Scientist: The target is an EthD domain-containing protein from Mycobacteriales.

Target sequence: MSAAVLFAWSSPTSQETDAEFNQWYDTVHAPQVKEAIGTEVRLNRYLLSEPNADNAATVPRYLAVYEFSDTDVATAHAALMGAFKGRKFDMSPTIDSKAGSMQWYTPVQ

Starting nanobody sequence: QVQLVESGGGLVQAEGSLRLSCLVSGDIGIVNILGWYRQAPGKQREFVARIFSSNPPRYADSVRGRFTISKDNSKKTLYLQMGSLQPEDTAVYYCRLRGYGVYWGQGTQVTVSS

This is the structural model for those sequences.
């Protein structure tokens, strides 16, 4: 059972960069996130699917759900920020640097 | 199947220069990070330099200003130009690729004599 969960939102810069963005996310970024946290991490990725076409985004939006079993939010967040400060991440030019967000959760039960 | 083959290591006197090469073969994909790591005797393998996409190259603080990483896509070769070499740079140097997976070369020995 996960002790902490990270919701990490991200988007490519455009439809045209979508394929390269996802390859980078899966082959470079996600592995570097897992390395930075250093505990067992389960990752699932989702594409935002807006049922109301009037609300559909013009650029794909993705959610990465990272689940941790051996750490708490404070420790995992510190490890992630330390890796950013240590320049452990290789960021693709295909990610929209203005569109991301992160939220942290703990289990209710 | 991805293969990385380093060459260009050897013995060099302090303050000398040496250029390492890494020949890259196989399907590495359009998204990949190429880099150099090194391991001195009795120490952990450490990052030296890496290239990703059009981003500026990144260097370990200990080599910044002395080493230059570059690549030649037509020759499928990654280079490390090492200048102002010191005995502390003595190590086995490894080429590394992160792409569909993580791949390492066999390493090439660099020995800097005082």
């Amino acid at each position: 059972m996960s002790a902490a969960v990270l919701f990490a939102w991200s988007s490519p810069t455009s439809q045209e960069t979508d394929a390269e963005f996802n390859q980078w996310y899966d082959t470079v970024h996600a592995p570097q996130v897992k390395e930075a946290i250093g505990t067992e991490v389960r990752l699932n990725r989702y594409l935002l699917s807006e049922p109301n076409a009037d609300n559909a985004a013009t650029v794909p939006r993705y959610l990465a759900v990272y689940e941790f079993s051996d750490t708490d939010v404070a420790t995992a967040h510190a490890a992630l920020m330390g890796a950013f400060k240590g320049r452990k991440f290789d960021m693709s030019p295909t990610i929209d640097s203005k569109a991301g967000s992160m939220q942290w959760y703990t289990p209710v039960q | 199947q991805v293969q990385l083959v380093e060459s260009g290591g050897g013995l060099v006197q302090a303050e000398g220069s040496l250029r390492l090469s890494c020949l890259v073969s196989g399907d590495i994909g359009i998204v990949n990070i190429l880099g150099w790591y090194r391991q001195a005797p009795g120490k952990q393998r450490e990052f030296v330099a890496r290239i990703f996409s059009s981003n500026p190259p990144r260097y370990a603080d200990s080599v910044r200003g002395r080493f230059t990483i570059s690549k030649d896509n037509s020759k499928k070769t990654l280079y490390l130009q090492m200048g102002s070499l010191q005995p502390e740079d003595t190590a086995v140097y490894y080429c590394r690729l992160r792409g569909y997976g993580v791949y390492w070369g066999q390493g090439t020995q660099v020995t800097v004599s005082s």

Colleague: All structures and outcomes here are computed predictions, not measurements.

Scientist: Numbering each chain sequentially, the first round mutates the nanobody with R50I and F52Y in CDR2. What happens?

Colleague: The pair is predicted to weaken binding. Binder R50 normally forms a salt bridge with target D90 and a hydrogen bond to the target's R87 backbone, while binder F52 rests against target W24, D90, M91 and S92. The variant cannot be placed reliably, so its contacts are unknown.

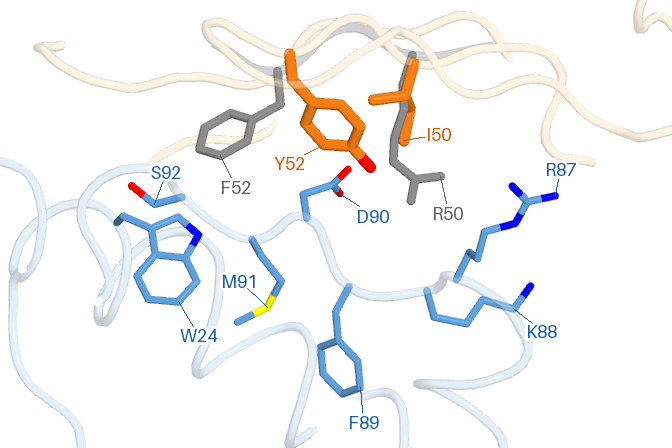
Binder R50I and F52Y overlaid on the earlier pose near target W24, R87 and D90, with old side chains gray, new ones orange and target residues blue. Dashes in these pictures mark polar contacts in a single prediction; the discussion ignores those that don't recur across predictions.

Scientist: What about I30M in CDR1 with R50N?

Colleague: Predicted binding is about unchanged, so the start remains the incumbent. Binder N50 trades arginine's contacts for a hydrogen bond to target D90. Binder M30 settles against target E20 and Q23, and binder S53 against target P93, which may compensate.

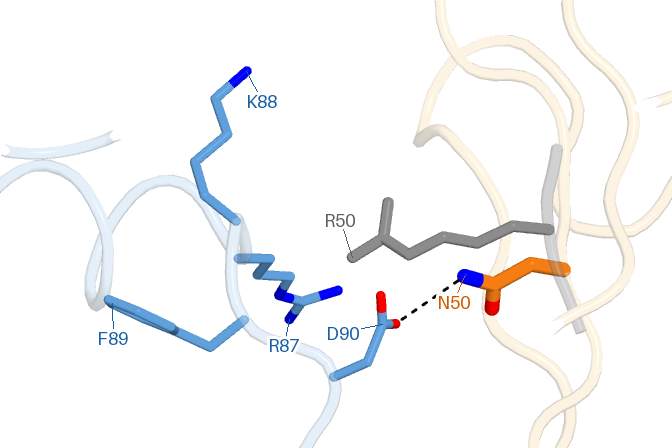
Binder R50N beside target R87, K88, F89 and D90.

Scientist: And I33V, in CDR1?

Colleague: It is superior by the score and becomes the incumbent. Valine meets target V28 and D90 as isoleucine does, with one carbon fewer, perhaps fitting more comfortably. The contacts alone don't explain the gain, since binder R58 loses its hydrogen bonds to the target backbone.

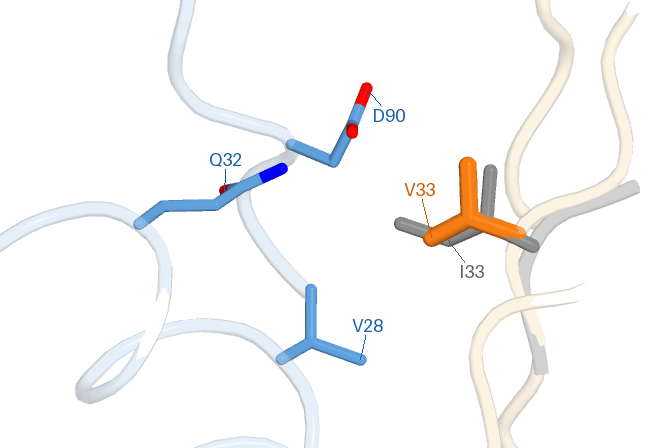
Binder I33V near target V28, Q32 and D90.

Scientist: How do V33Y and F52K fare on that background?

Colleague: They are predicted to weaken binding greatly, and no dependable pose emerges. Tyrosine may crowd target V28, and lysine may bring an unwelcome charge against target W24, but their effects can't be separated.

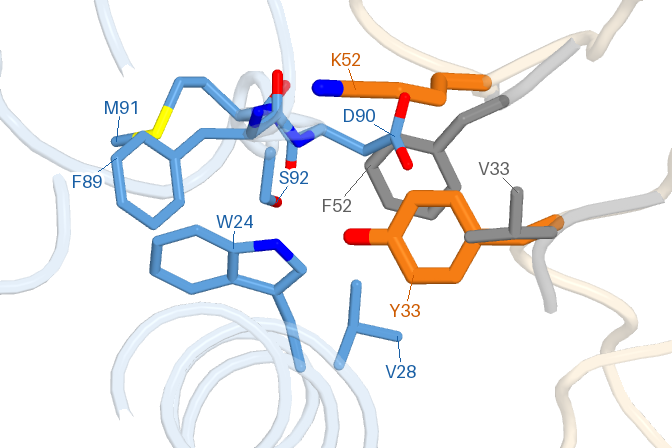
Binder V33Y and F52K overlaid on the earlier pose near target W24, V28 and D90.

Scientist: Next is I30S, with G99Y in CDR3.

Colleague: That pair is predicted to strengthen binding greatly, and both are kept. Binder position 30 exchanges packing against target E20 for a hydrogen bond to target Q23. Binder Y99 lies against target T27, which glycine only grazes. The backbone of binder V31 also bonds to that threonine, and binder R58 regains its hydrogen bonds. Neither mutation can take sole credit.

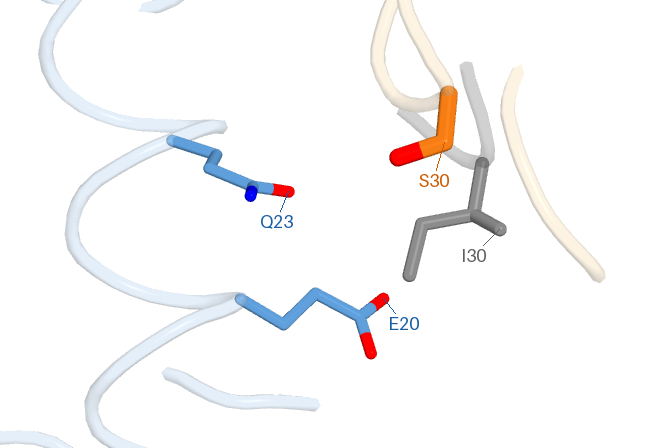
Binder I30S beside target E20 and Q23.

Scientist: What do V31H in CDR1 and Y100N in CDR3 do?

Colleague: The result is far inferior by the score, with no trustworthy placement. In the incumbent, binder V31 touches target Q23 and W24, binder Y100 covers target D26 and T27, and both backbones hydrogen-bond to that threonine. The more polar replacements may unsettle this fit along the helix.

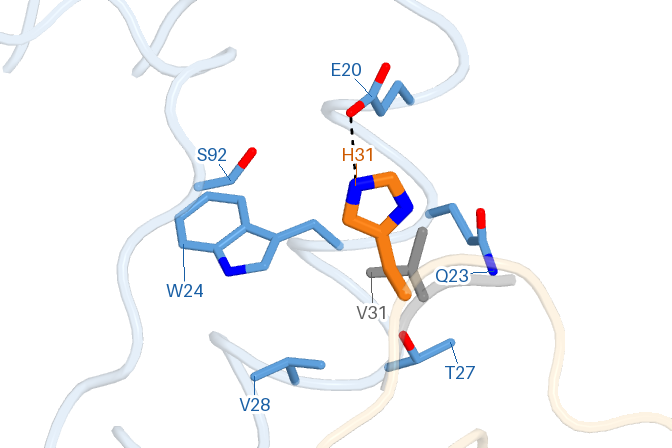
Binder V31H near target Q23, W24, T27 and V28.

Scientist: And F52M with S53G, both in CDR2?

Colleague: These are predicted to strengthen binding, giving a new incumbent. Binder M52 keeps all of phenylalanine's partners and adds target V28, perhaps because a flexible hydrophobic chain follows the surface better. Binder G53 gives up serine's faint contact with target E20 and P93, though it could contribute by changing the loop's shape.

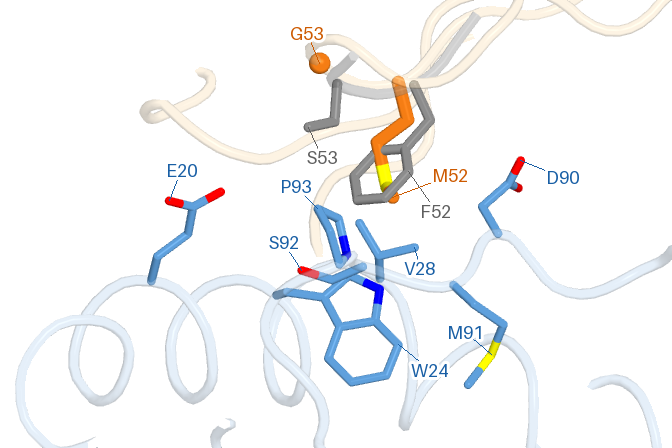
Binder F52M and S53G near target W24, V28, M91 and P93.

Scientist: What does S30T do?

Colleague: It comes out about level by the score, and serine stays. Either hydroxyl bonds to target Q23, so threonine's extra methyl appears to add nothing.

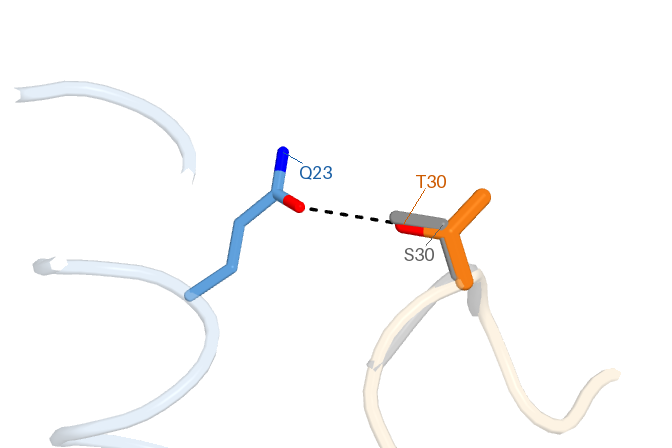
Binder S30T beside target Q23.

Scientist: How about R58F, in CDR2?

Colleague: It is inferior by the score. Phenylalanine still leans on target R87 and removes a close pairing of positive charges, but it cannot donate arginine's hydrogen bonds to the backbone of target R87 and F89. The salt bridge from binder R96 to target E35 also disappears.

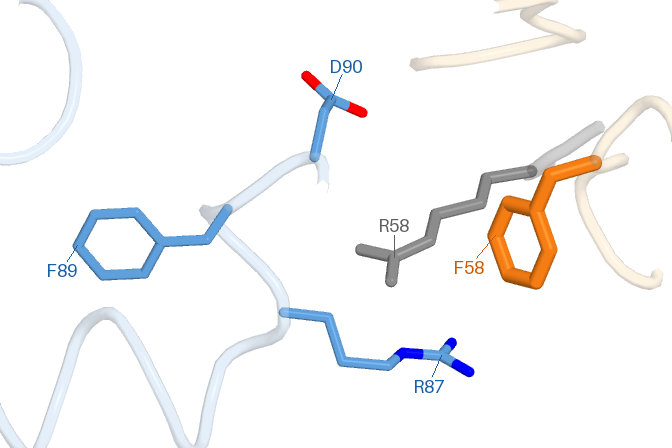
Binder R58F near target R87, F89 and D90.

Scientist: And Y99W?

Colleague: This mutation is predicted to weaken binding sharply. Tryptophan only skims target T27, where tyrosine sits snugly. Binder S30 loses its bond to target Q23, and binder R98 shifts from target P31 to Q32, suggesting that the larger ring displaces its neighbours.

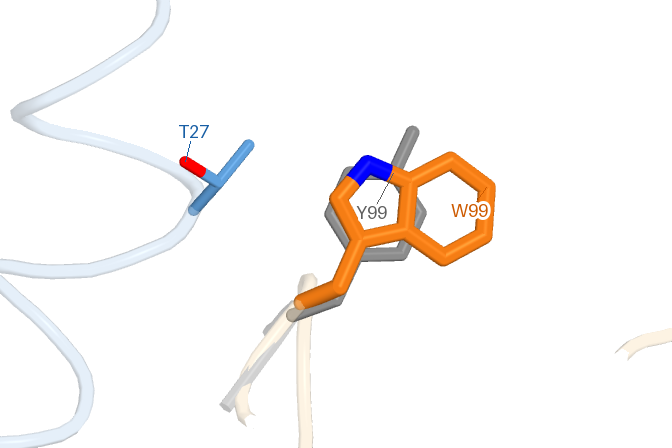
Binder Y99W beside target T27.

Scientist: The next round combines R50D and Y100S.

Colleague: That variant is far inferior by the score, and its position on the target is uncertain. Aspartate would put a negative charge beside target D90 in place of a salt bridge, while serine lacks the ring that covers target D26 and T27. Either could be costly.

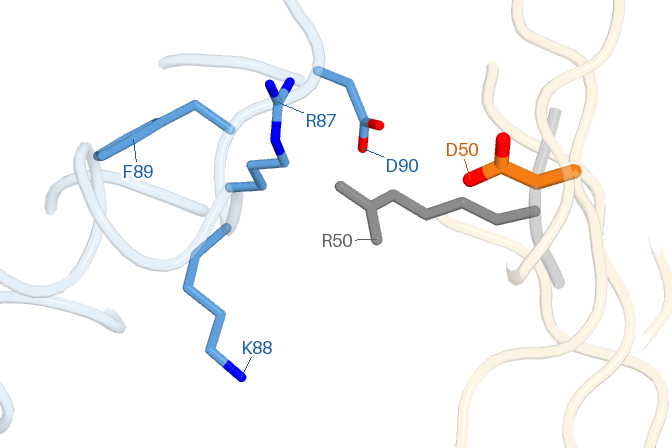
Binder R50D near target R87, K88, F89 and D90.

Scientist: What comes of S30G with V33L?

Colleague: Together they are predicted to weaken binding substantially. Glycine loses the side-chain hydrogen bond to target Q23, and leucine keeps target V28 but leaves D90. Binder V31 switches its backbone bond from target T27 to Q23, and binder Y99 loses its packing, so the loops seem to slip along the helix.

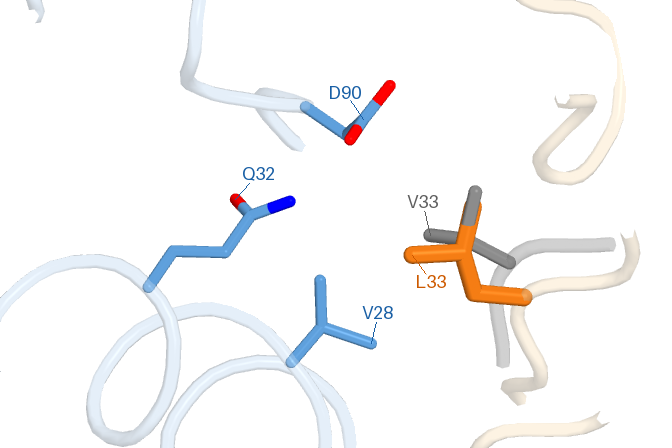
Binder V33L near target V28, Q32 and D90.

Scientist: And V33I, restoring the starting residue?

Colleague: By the score it is inferior. Both residues meet target V28 and D90. Binder R58 gains a salt bridge to target D90 but stops packing against target R87, and binder R96 loses its bridge to target E35. Valine thus wins in two backgrounds, which suggests limited room.

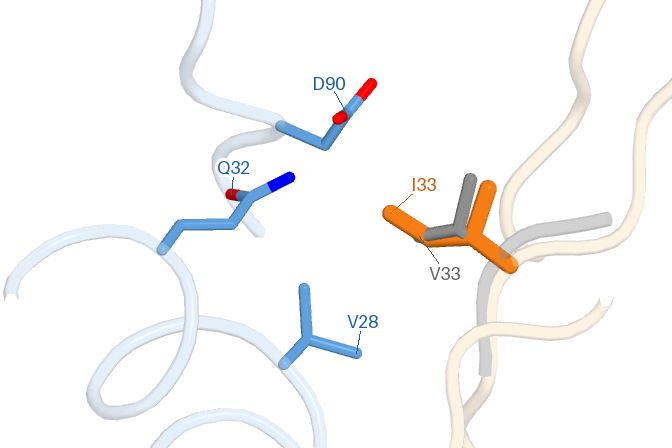
Binder V33I near target V28, Q32 and D90.

Scientist: What happens with R58L?

Colleague: Binding is predicted to weaken. Leucine keeps none of arginine's contacts. Binder R50 also loses its hydrogen bond to target R87 and its packing against target D90, and binder M52 lifts off target V28. A new contact between binder N55 and target P93 apparently doesn't make up for this.

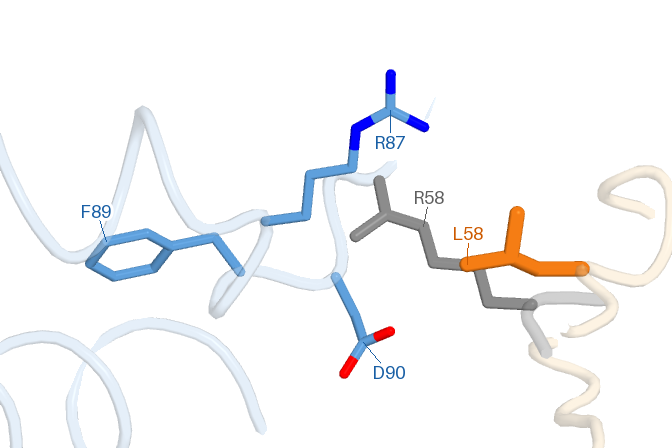
Binder R58L near target R87, F89 and D90.

Scientist: And R58N with Y100D?

Colleague: The combination is inferior by the score. Binder N58 bonds to target D90 instead of the R87 and F89 backbone. Binder D100 has no lasting contact, possibly repelled by target D26. Hydrogen bonds from binder S30 and V31 go too, as does the salt bridge from binder R96.

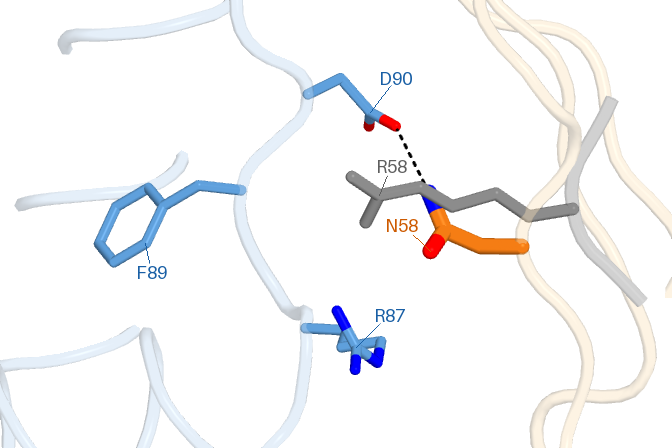
Binder R58N near target R87, F89 and D90.

Scientist: How do R50K and M52N compare with the incumbent?

Colleague: They are predicted to weaken binding greatly. Lysine keeps the salt bridge to target D90 but not arginine's packing or its bond to target R87. Asparagine bonds to the backbone of target M91 but abandons target W24 and V28. Charge and a new hydrogen bond seem insufficient to replace the lost contacts.

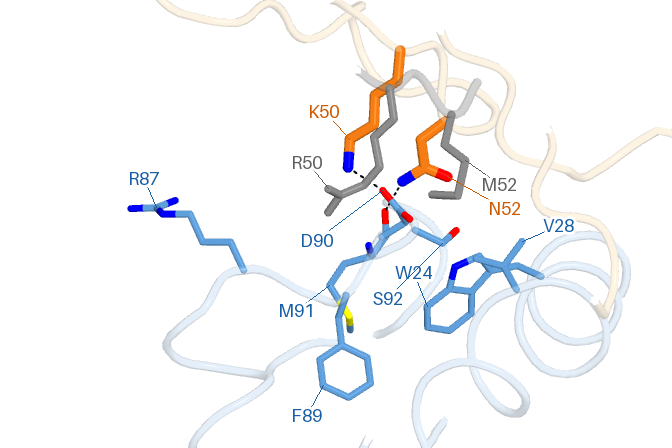
Binder R50K and M52N near target W24, V28, R87, D90 and M91.

Scientist: Which design is best overall?

Colleague: The one carrying I30S, I33V, F52M, S53G and G99Y. It is far superior to the start by the score, with a confidently predicted interface.

Final sequence: QVQLVESGGGLVQAEGSLRLSCLVSGDIGSVNVLGWYRQAPGKQREFVARIMGSNPPRYADSVRGRFTISKDNSKKTLYLQMGSLQPEDTAVYYCRLRYYGVYWGQGTQVTVSS

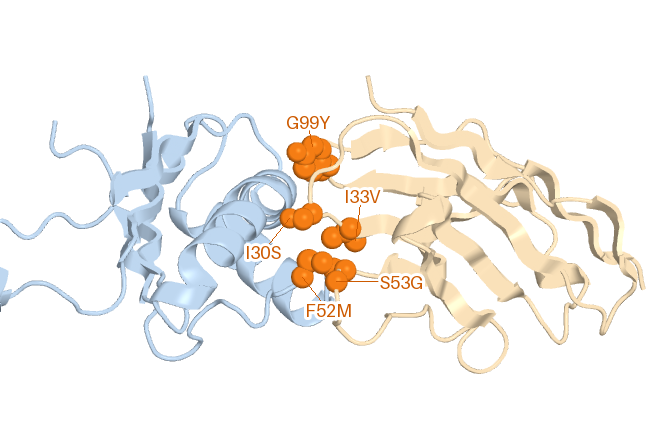
The whole final complex, with the target pale blue, the binder pale orange and side chains that differ from the start as orange spheres.

Scientist: So what does this target want from a binder?

Colleague: Along the target's helical surface, the predictions favor serine or threonine at binder position 30 for target Q23, and binder V31, Y99 and Y100 around target T27. Binder R96 and R98 pair with target E35. Between target V28 and D90, they favor compact valine at binder position 33 and hydrophobic methionine at 52, which also covers target W24.

On the target's loop, they favor arginine at binder position 58, donating hydrogen bonds to the backbone despite the nearby positive charge. Binder R50 suits target D90, although asparagine is tolerated alongside I30M.

Single mutations argue against isoleucine at binder position 33, phenylalanine or leucine at 58, and tryptophan at 99. Paired mutations argue, less conclusively, against histidine at 31, still bulkier residues at 33, negative charge at 50, polar residues at 52 and small polar residues at 100.